Optimising a nanobody against the bS20 ribosomal protein, change by change

The target is the small ribosomal subunit protein bS20 from Anaplasma marginale, possibly only one domain of it. It is a helical protein, rich in lysine and arginine, that binds ribosomal RNA. The binder is a nanobody of 112 residues, numbered here straight along the chain rather than by an antibody scheme. No one measured binding for any of this: the structures and the outcomes are both what a structure prediction model computed.

Target sequence: MPNHSSAKKMVRVIKERTFSNRVRKSRVRNSVKKFLAVLESKGHLEDAVTAFRAAESNIHKCVNKGVMHRNTAARKVKSLAAKLKAFDLSLQGTST

Starting nanobody: EVQLVESGGGLVQAGGSLRLSCVASGITSNIELLAWYRQPPGNERDWVATIFSNVPFYADSVKGRFTVSRDNAKNTLYLQMNSLEPEDTATYYCWDPFNGIWGQGTLVTVSS

Predicted starting complex, target first:
């Protein structure tokens, strides 16, 4: 009876997908929060870009897995990128 | 409308070099922040490099081999790829975070 394991594998895949989607959403929220905290603390540009990239990557993973609509992700990343640009401008006045 | 167009992909042997180009049209100020991503066959899209305010940032897997640069007069982002390895095989995408726009991608195949 070679086929019984396929049904159990499918049930396991569905459970893992549901859990993974919650984790992906949480990673987006946490990485965005971390990015904003770096900006607020007036950290180094490298730290801000690193945190921005991490948030961006988590957002892209949500789109790839169908957890977030592409247009929603684009607006979210645009907002974060605008904050990164404003932060860089503020540092230019500090580190001349 | 903002558009990104990648070019320069192709087949190259391991140890070889390629230079990718990403031409941005319809924008002038947004080339301050651009990135390269790549998607290996059957895998998710992975970050490669970002340039912001003329400061480059690289994934650990490409440091020392890849160099990102830009030409503001031509609105073009470059990725110089040296010492290519078979694991660098992927479709390479240009990404504009400010506009939320991907290019169509350019395929790089590195044969052993």
């Amino acid at each position: 009876m070679p086929n019984h394991s396929s049904a159990k594998k499918m049930v396991r895949v569905i459970k893992e997908r549901t859990f993974s989607n919650r984790v992906r959403k949480s990673r987006v929220r946490n990485s965005v929060k971390k990015f904003l905290a770096v900006l607020e603390s007036k950290g180094h540009l490298e730290d801000a870009v690193t945190a921005f990239r991490a948030a961006e990557s988590n957002i892209h993973k949500c789109v790839n897995k169908g957890v977030m609509h592409r247009n929603t992700a684009a607006r979210k990343v645009k907002s974060l990128a605008a904050k990164l640009k404003a932060f860089d401008l503020s540092l230019q006045g500090t580190s001349t | 409308e903002v558009q990104l167009v990648e070019s320069g992909g192709g087949l190259v042997q391991a140890g070889g070099s390629l230079r990718l180009s990403c031409v941005a049209s319809g924008i002038t100020s947004n080339i301050e922040l651009l990135a390269w991503y790549r998607q290996p066959p059957g895998n998710e899209r992975d970050w490669v490099a970002t340039i912001f305010s003329n400061v480059p940032f690289y994934a650990d897997s490409v440091k020392g081999r890849f160099t990102v640069s830009r030409d503001n007069a031509k609105n073009t982002l470059y990725l110089q790829m040296n010492s290519l390895e078979p694991e660098d095989t992927a479709t390479y995408y240009c990404w504009d975070p400010f506009n939320g726009i991907w290019g169509q991608g350019t395929l790089v195949t590195v044969s052993s």

In its modelled pose, the starting design sat across target helices. In CDR1, the binder's L33 packed against target F52 and its E32 formed a salt bridge with target K85. In CDR2, the binder's own F52 lay over target L45, L84, K85 and D88, while F57 covered target E46 and V49. In CDR3, W95 reached target E56, H60 and V77, P97 met target F52, and F98 sat on target A81 and A82. The framework helped too: Y37 hydrogen-bonded to target E56, and E44 paired with target K65. Each variant below was made from the best design so far, which I'll call the working design.

1. The first variant was L33R + G100R. In the starting design, L33 packed on target F52, while G100 in CDR3 only grazed target A74. Together, L33R + G100R likely made the nanobody a much looser binder than the working design, by the model's prediction. The model gave no pose reliable enough to read new contacts from. A plausible reason is that arginine put positive charge where leucine had made a greasy contact, but the two changes weren't separated. The starting design stayed the working design.

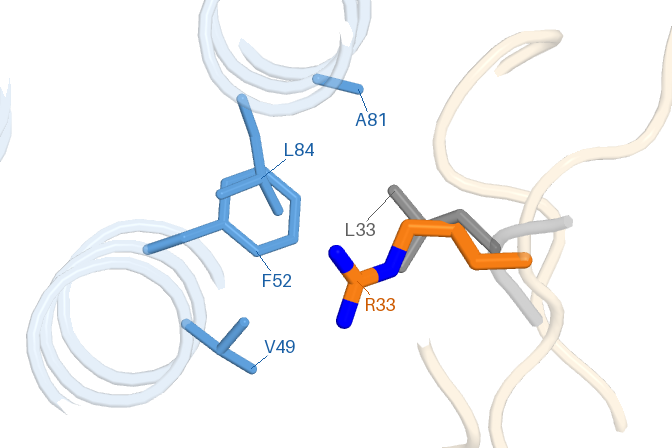
Close-up of L33R laid onto the earlier design's pose, with the old side chain gray, the new one orange, and target V49, F52, A81 and L84 blue. Each close-up shows one of several predicted models, with close polar atoms joined by dashes; only those that persist from model to model count as bonds in the text.

2. Next came G100L alone, at the same glycine lying lightly against target A74. The G100L variant was predicted to bind the target far worse. Again the pose was too uncertain to list contacts. Glycine has no side chain, so leucine's added bulk may simply not have fitted there. The working design was unchanged.

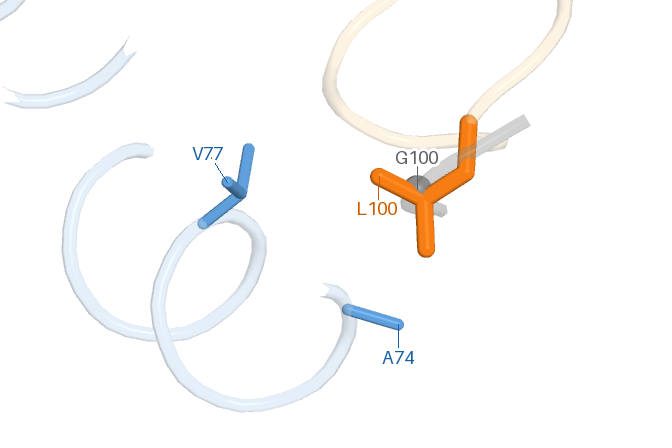
Close-up of G100L, with target A74 and V77 drawn.

3. This variant was F98L, in CDR3, where the phenylalanine packed on target A81 and A82. Of the two, the working design and the F98L variant, the better predicted binder was neither. L98 kept its contact with A81 but lost the one with A82. Both side chains are greasy, which may be why the swap cost so little. The change was not carried forward.

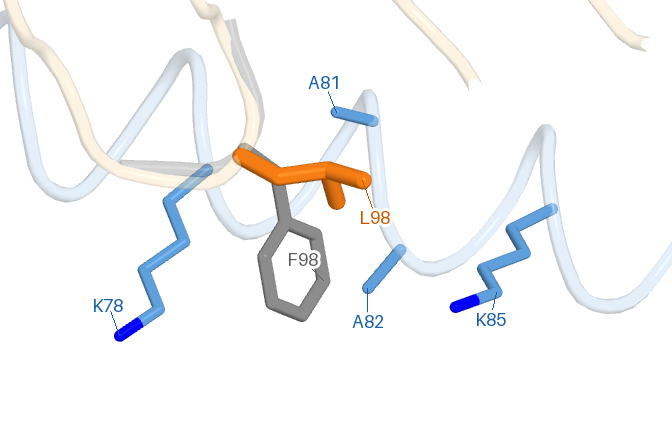
Close-up of F98L, with target K78, A81, A82 and K85 drawn.

4. The next variant was T28N + F98L. T28, in CDR1, had no steady contact with the target, and F98 still packed on A81 and A82. From what the model says, the pair likely enhanced predicted binding. L98 now packed on target A81 and K85, and the binder's L33 moved its contact from target F52 to L84. Since F98L alone had made no difference, T28N seems to have mattered in this pairing, yet N28 touched nothing steadily, so the contacts don't show how. Both changes were carried into the working design.

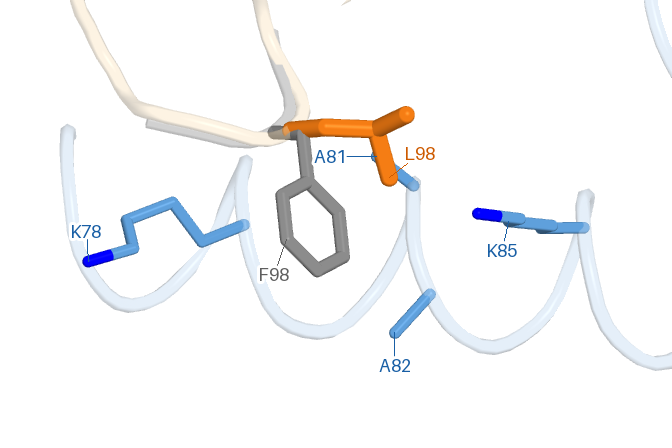
Close-up of F98L in the T28N + F98L variant, with target K78, A81, A82 and K85 drawn.

5. Then T50I, in CDR2, where the threonine made only light contact with target V49 and R53. The T50I variant was predicted to show weaker binding than the working design. I50 packed on target F52, and the binder's F52 picked up target K85. Those are gains on paper, so the contacts don't explain the drop. T50 stayed.

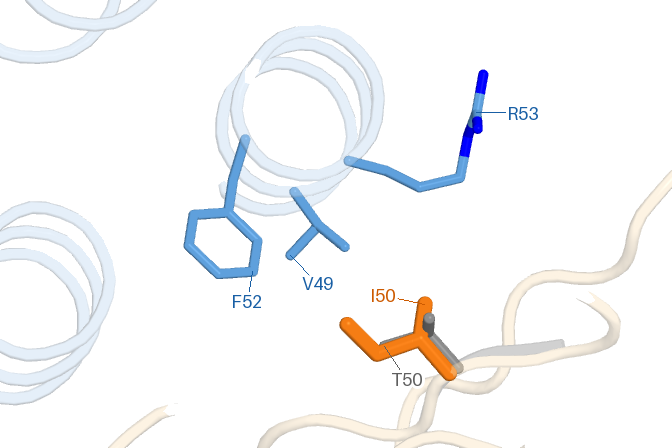
Close-up of T50I, with target V49, F52 and R53 drawn.

6. This variant was E32N + F57D. In the working design E32 sat near target D88, a like charge, and F57 packed on target E46 and V49. The two changes likely made the nanobody a much looser binder, as modelled. N32 only brushed D88, D57 packed on target R53, and the salt bridge from the binder's E44 to target K65 disappeared. One likely problem is that aspartate gave up the greasy contact with V49, though E32N may have contributed. Neither change was kept.

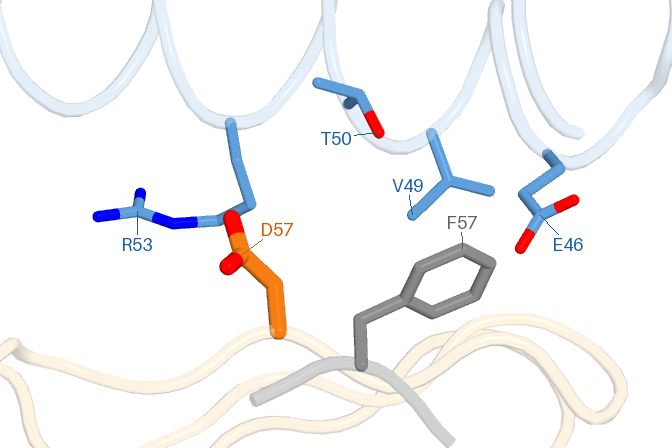
Close-up of F57D, with target E46, V49, T50 and R53 drawn.

7. The next variant was F52Y + L98E. The binder's F52 packed on target L45, V49, L84 and D88, and L98 on target A81 and K85. The F52Y + L98E variant was predicted to bind the target far worse. The model couldn't settle on a dependable pose. Both changes added polarity to side chains that had been making greasy contacts, which may be the reason, but their effects can't be told apart. The working design stood.

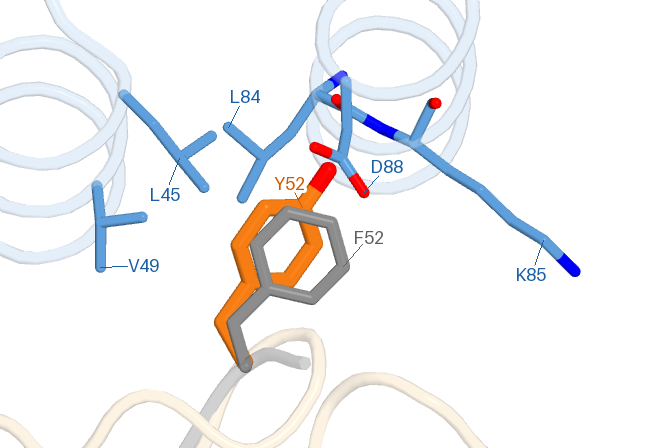
Close-up of F52Y laid onto the earlier design's pose, with target L45, V49, L84, K85 and D88 drawn.

8. Here the changes were L33G + L98F. L33 packed on target A81 and L84, and L98 on A81 and K85. Of the two, the better predicted binder was the working design, by a wide margin. The whole pose shifted: G33 lay lightly against target F19 and V23, while F98 packed on target R24, R27 and K61 and its backbone hydrogen-bonded to R24. Glycine has no side chain to replace leucine's greasy contact, which may have helped loosen the original placement. Neither change was kept.

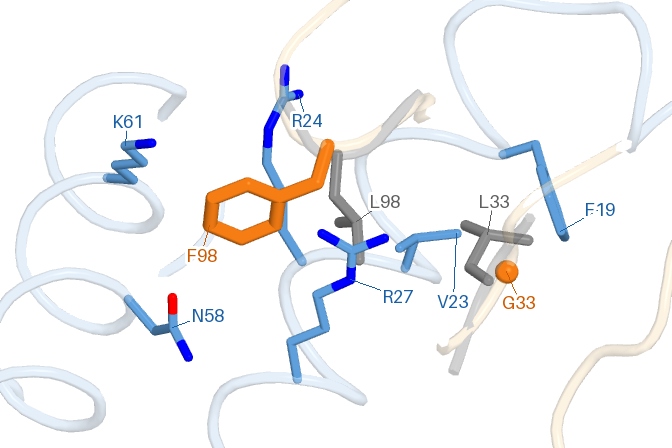
Close-up of L33G + L98F with the old binder laid onto the new pose, and target F19, V23, R24, R27, N58 and K61 drawn.

9. This variant was I31V + L98F. I31, in CDR1, had no steady contact, and L98 packed on target A81 and K85. From what the model says, the pair likely diminished predicted binding. F98 covered A81, A82 and K85, more than leucine had, but the binder's L33 lost its contact with target L84. The contacts point both ways and don't settle the cause. I31 and L98 remained.

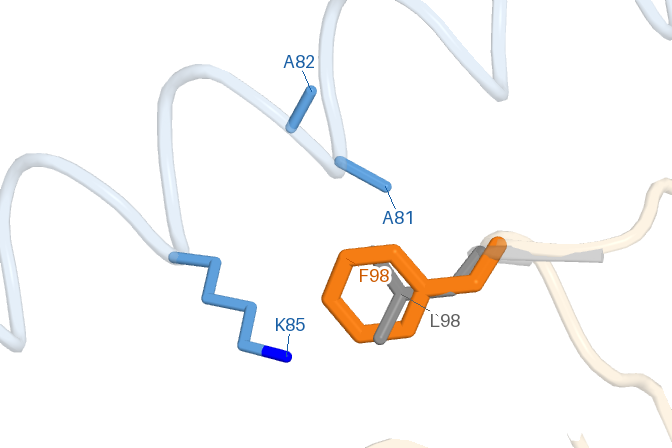
Close-up of L98F, with target A81, A82 and K85 drawn.

10. Next was P97Y + N99S, both in CDR3. P97 packed on target F52 and A81, and N99 just touched target K78. This variant was predicted to show much weaker binding than the working design. Y97 packed on target F52, E56 and V77 and hydrogen-bonded to E56, while S99 still just touched K78. Meanwhile W95 lost its hydrogen bond to E56, L33 its contact with L84, and E44 its salt bridge with K65. The larger tyrosine may have crowded its neighbours. Neither change was carried forward.

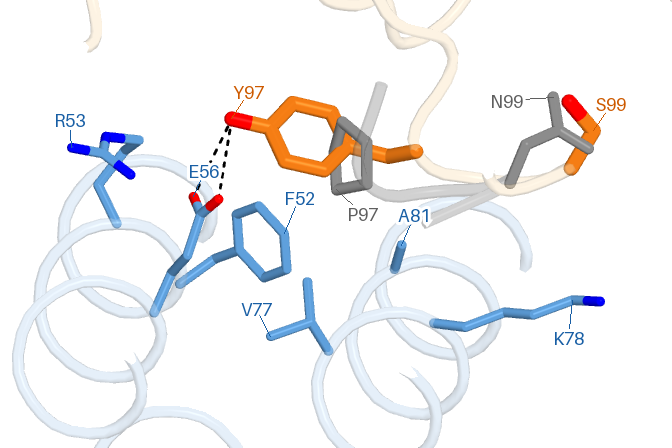
Close-up of P97Y + N99S, with target F52, R53, E56, V77, K78 and A81 drawn.

11. This one was T50P, at the threonine lightly touching target V49 and R53. T50P likely made the nanobody a much looser binder than the working design, going by the prediction. No trustworthy pose came out. Proline restricts the backbone, so it may have disturbed the shape of CDR2. T50 stayed.

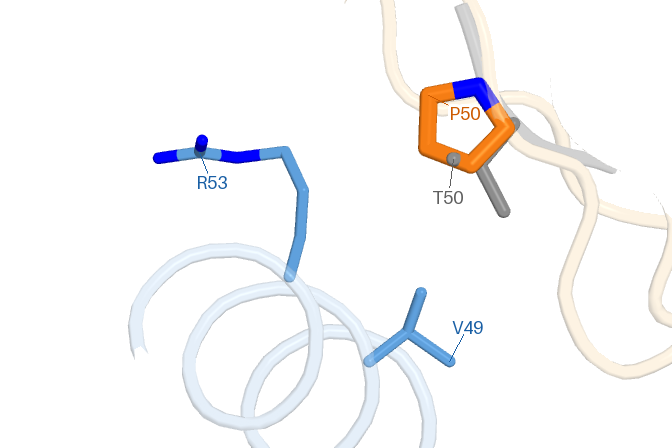
Close-up of T50P laid onto the earlier design's pose, with target V49 and R53 drawn.

12. Then T50S, at the same position. The T50S variant was predicted to bind the target worse. S50 made no steady contact, though the binder's F52 gained one with target K85. Serine lacks threonine's methyl group, so the small loss of contact may have counted. The working design kept T50.

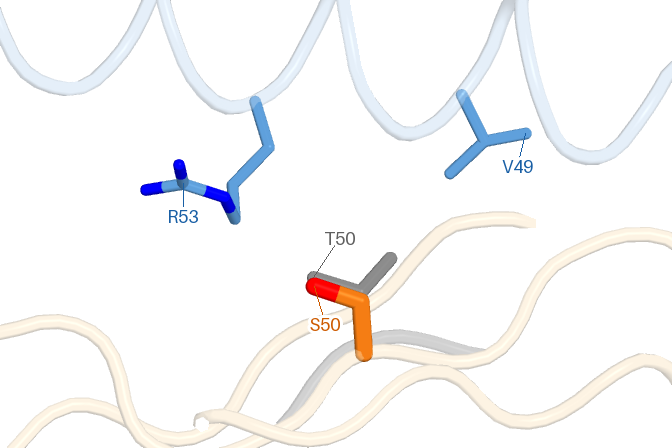
Close-up of T50S, with target V49 and R53 drawn.

13. The next variant was E32V + G100R. E32 sat near target D88, and G100 only grazed target K78. Of the two, the better predicted binder was the working design. V32 packed on target K85. R100 hydrogen-bonded to the backbone of target N71 and packed on A74, R75 and K78, but W95 lost its packing on E56 and V77. Arginine's positive charge close to target R75 may have hurt, although E32V could also have played a part. Both changes were dropped.

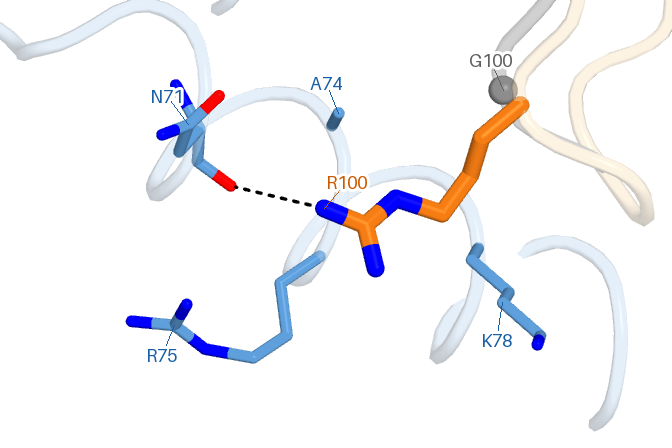
Close-up of G100R, with target N71, A74, R75 and K78 drawn.

14. This variant was P97R + L98M. P97 packed on target F52 and A81, and L98 on A81 and K85. From what the model says, the pair likely diminished predicted binding, and by a lot. The pose was too uncertain to interpret. A charged arginine in place of proline's greasy contacts is a possible cause, but L98M was never tried alone. Neither was kept.

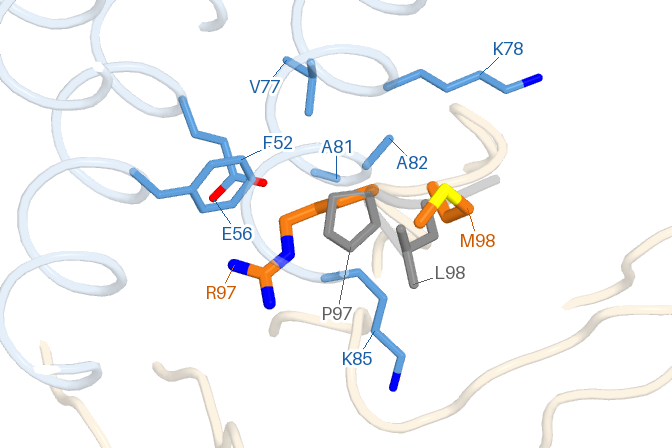
Close-up of P97R + L98M, with target F52, E56, V77, K78, A81, A82 and K85 drawn.

15. Next came P97V + G100L. P97 packed on target F52 and A81, and G100 lay lightly against K78. This variant was predicted to show much weaker binding than the working design. Again there was no reliable pose. Bulk at position 100 may be enough to explain it, since G100L alone had fared as badly in the starting design; what P97V did is unclear. The working design was unchanged.

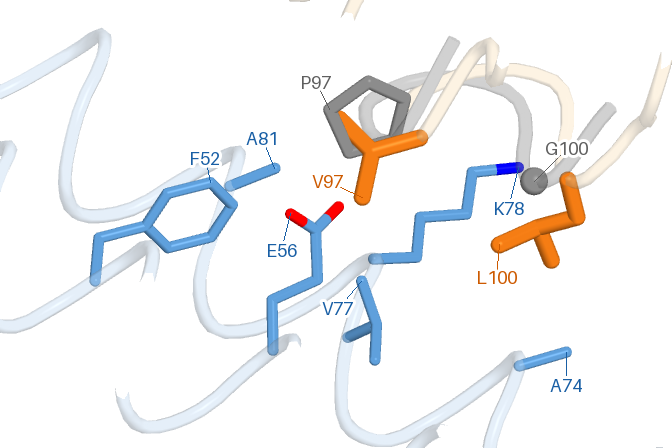
Close-up of P97V + G100L, with target F52, E56, A74, V77, K78 and A81 drawn.

16. This variant was F57L, in CDR2, where the phenylalanine packed on target E46 and V49. F57L likely made the nanobody a tighter binder than the working design, according to the model. L57 packed on target V49, T50 and R53, L33 regained target F52, and V55 reached target L45. There were losses as well, including E44's salt bridge with K65 and S53's hydrogen bond to D88. Leucine is smaller but still greasy, so it may sit better beside V49. F57L joined the working design.

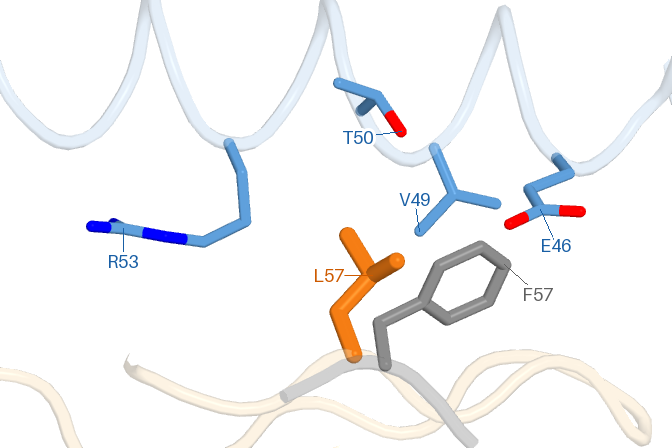
Close-up of F57L, with target E46, V49, T50 and R53 drawn.

17. Then L33I + P97F. L33 packed on target F52 and A81, and P97 on F52. The variant was predicted to bind the target far worse. I33 held the same contacts as leucine, and E32 gained a salt bridge with K85. F97 spread over target F52, E56 and V77, while Y37 lost its packing on H60. The bulk of phenylalanine at 97 is a reasonable suspect, but the changes weren't separated. Neither was kept.

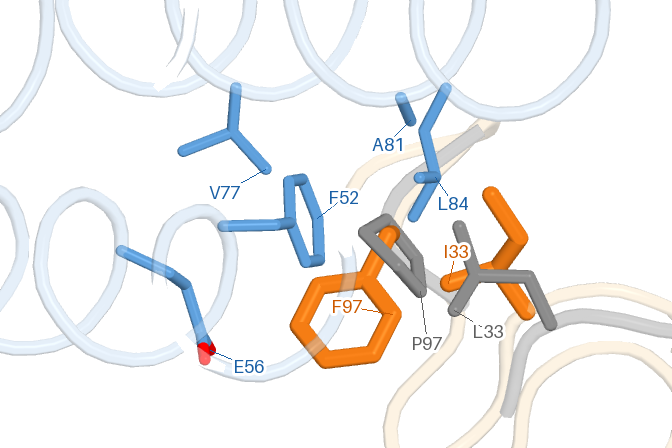
Close-up of L33I + P97F, with target F52, E56, V77, A81 and L84 drawn.

18. Next up was L34M + P56I, in CDR1 and CDR2. Neither old residue touched the target steadily. Of the two, the better predicted binder was the variant. M34 and I56 made no steady contact either, though the binder's E44 gained a hydrogen bond to target N64. Any benefit would have to be indirect, and the contacts don't show which change supplied it. Both were carried forward.

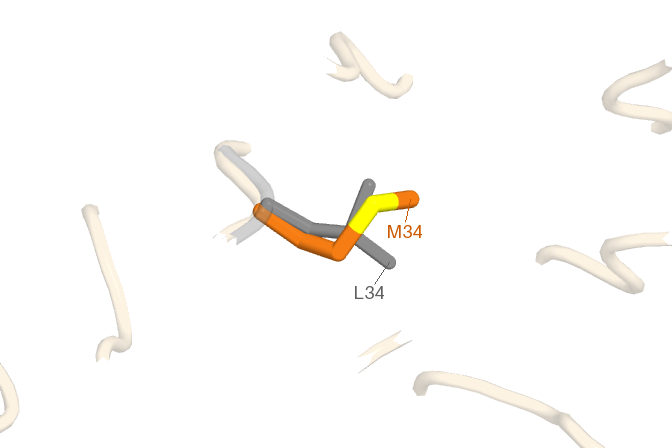
Close-up of L34M, with no target residue close enough to be drawn.

That variant was the best design overall, carrying T28N, L34M, P56I, F57L and F98L. It was predicted to bind far better than the starting design, with a confidently modelled interface.

Final nanobody: EVQLVESGGGLVQAGGSLRLSCVASGINSNIELMAWYRQPPGNERDWVATIFSNVILYADSVKGRFTVSRDNAKNTLYLQMNSLEPEDTATYYCWDPLNGIWGQGTLVTVSS

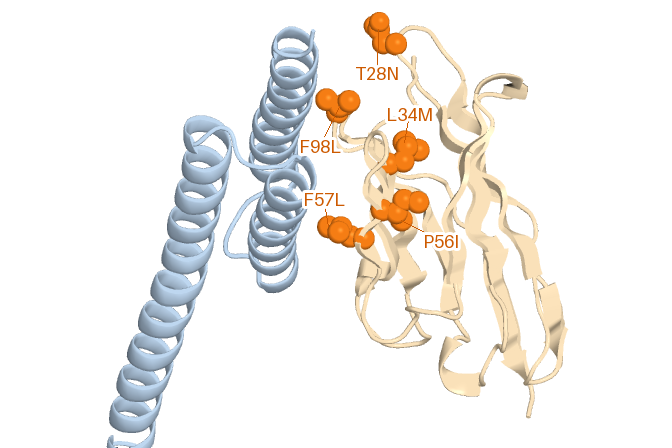
The whole final complex, with the target pale blue, the binder pale orange, and the side chains that differ from the start shown as orange spheres.

So what does this target want from a binder? The predictions favor a greasy centre with polar contacts around it. The binder's F52 lies over target L45, V49 and L84, L33 packs on A81 and L84, and L98 sits on A81. Keep these side chains greasy: every variant that made one of them polar or charged was predicted to do far worse, though always alongside a second change. At 57, leucine was favored over phenylalanine in a direct test, and aspartate fared badly in a pair.

Two CDR3 positions look strict. G100 seems to need to stay small, as leucine alone was badly disfavored. P97 is best left alone: tyrosine, arginine, valine and phenylalanine all came with large predicted losses, though never tested by themselves. T50 also looks worth keeping, since isoleucine, serine and proline each did worse alone.

Around that centre, W95 and Y37 hydrogen-bond to target E56, and E44 does the same with N64. Those three were never changed, so their value is inferred from contacts only. Adding positive charge near target R75 and K78 looks unwise, though arginine at 100 was only tried in pairs. Finally, don't ignore residues that touch nothing: T28N + F98L and L34M + P56I came with predicted gains that the contacts can't fully explain.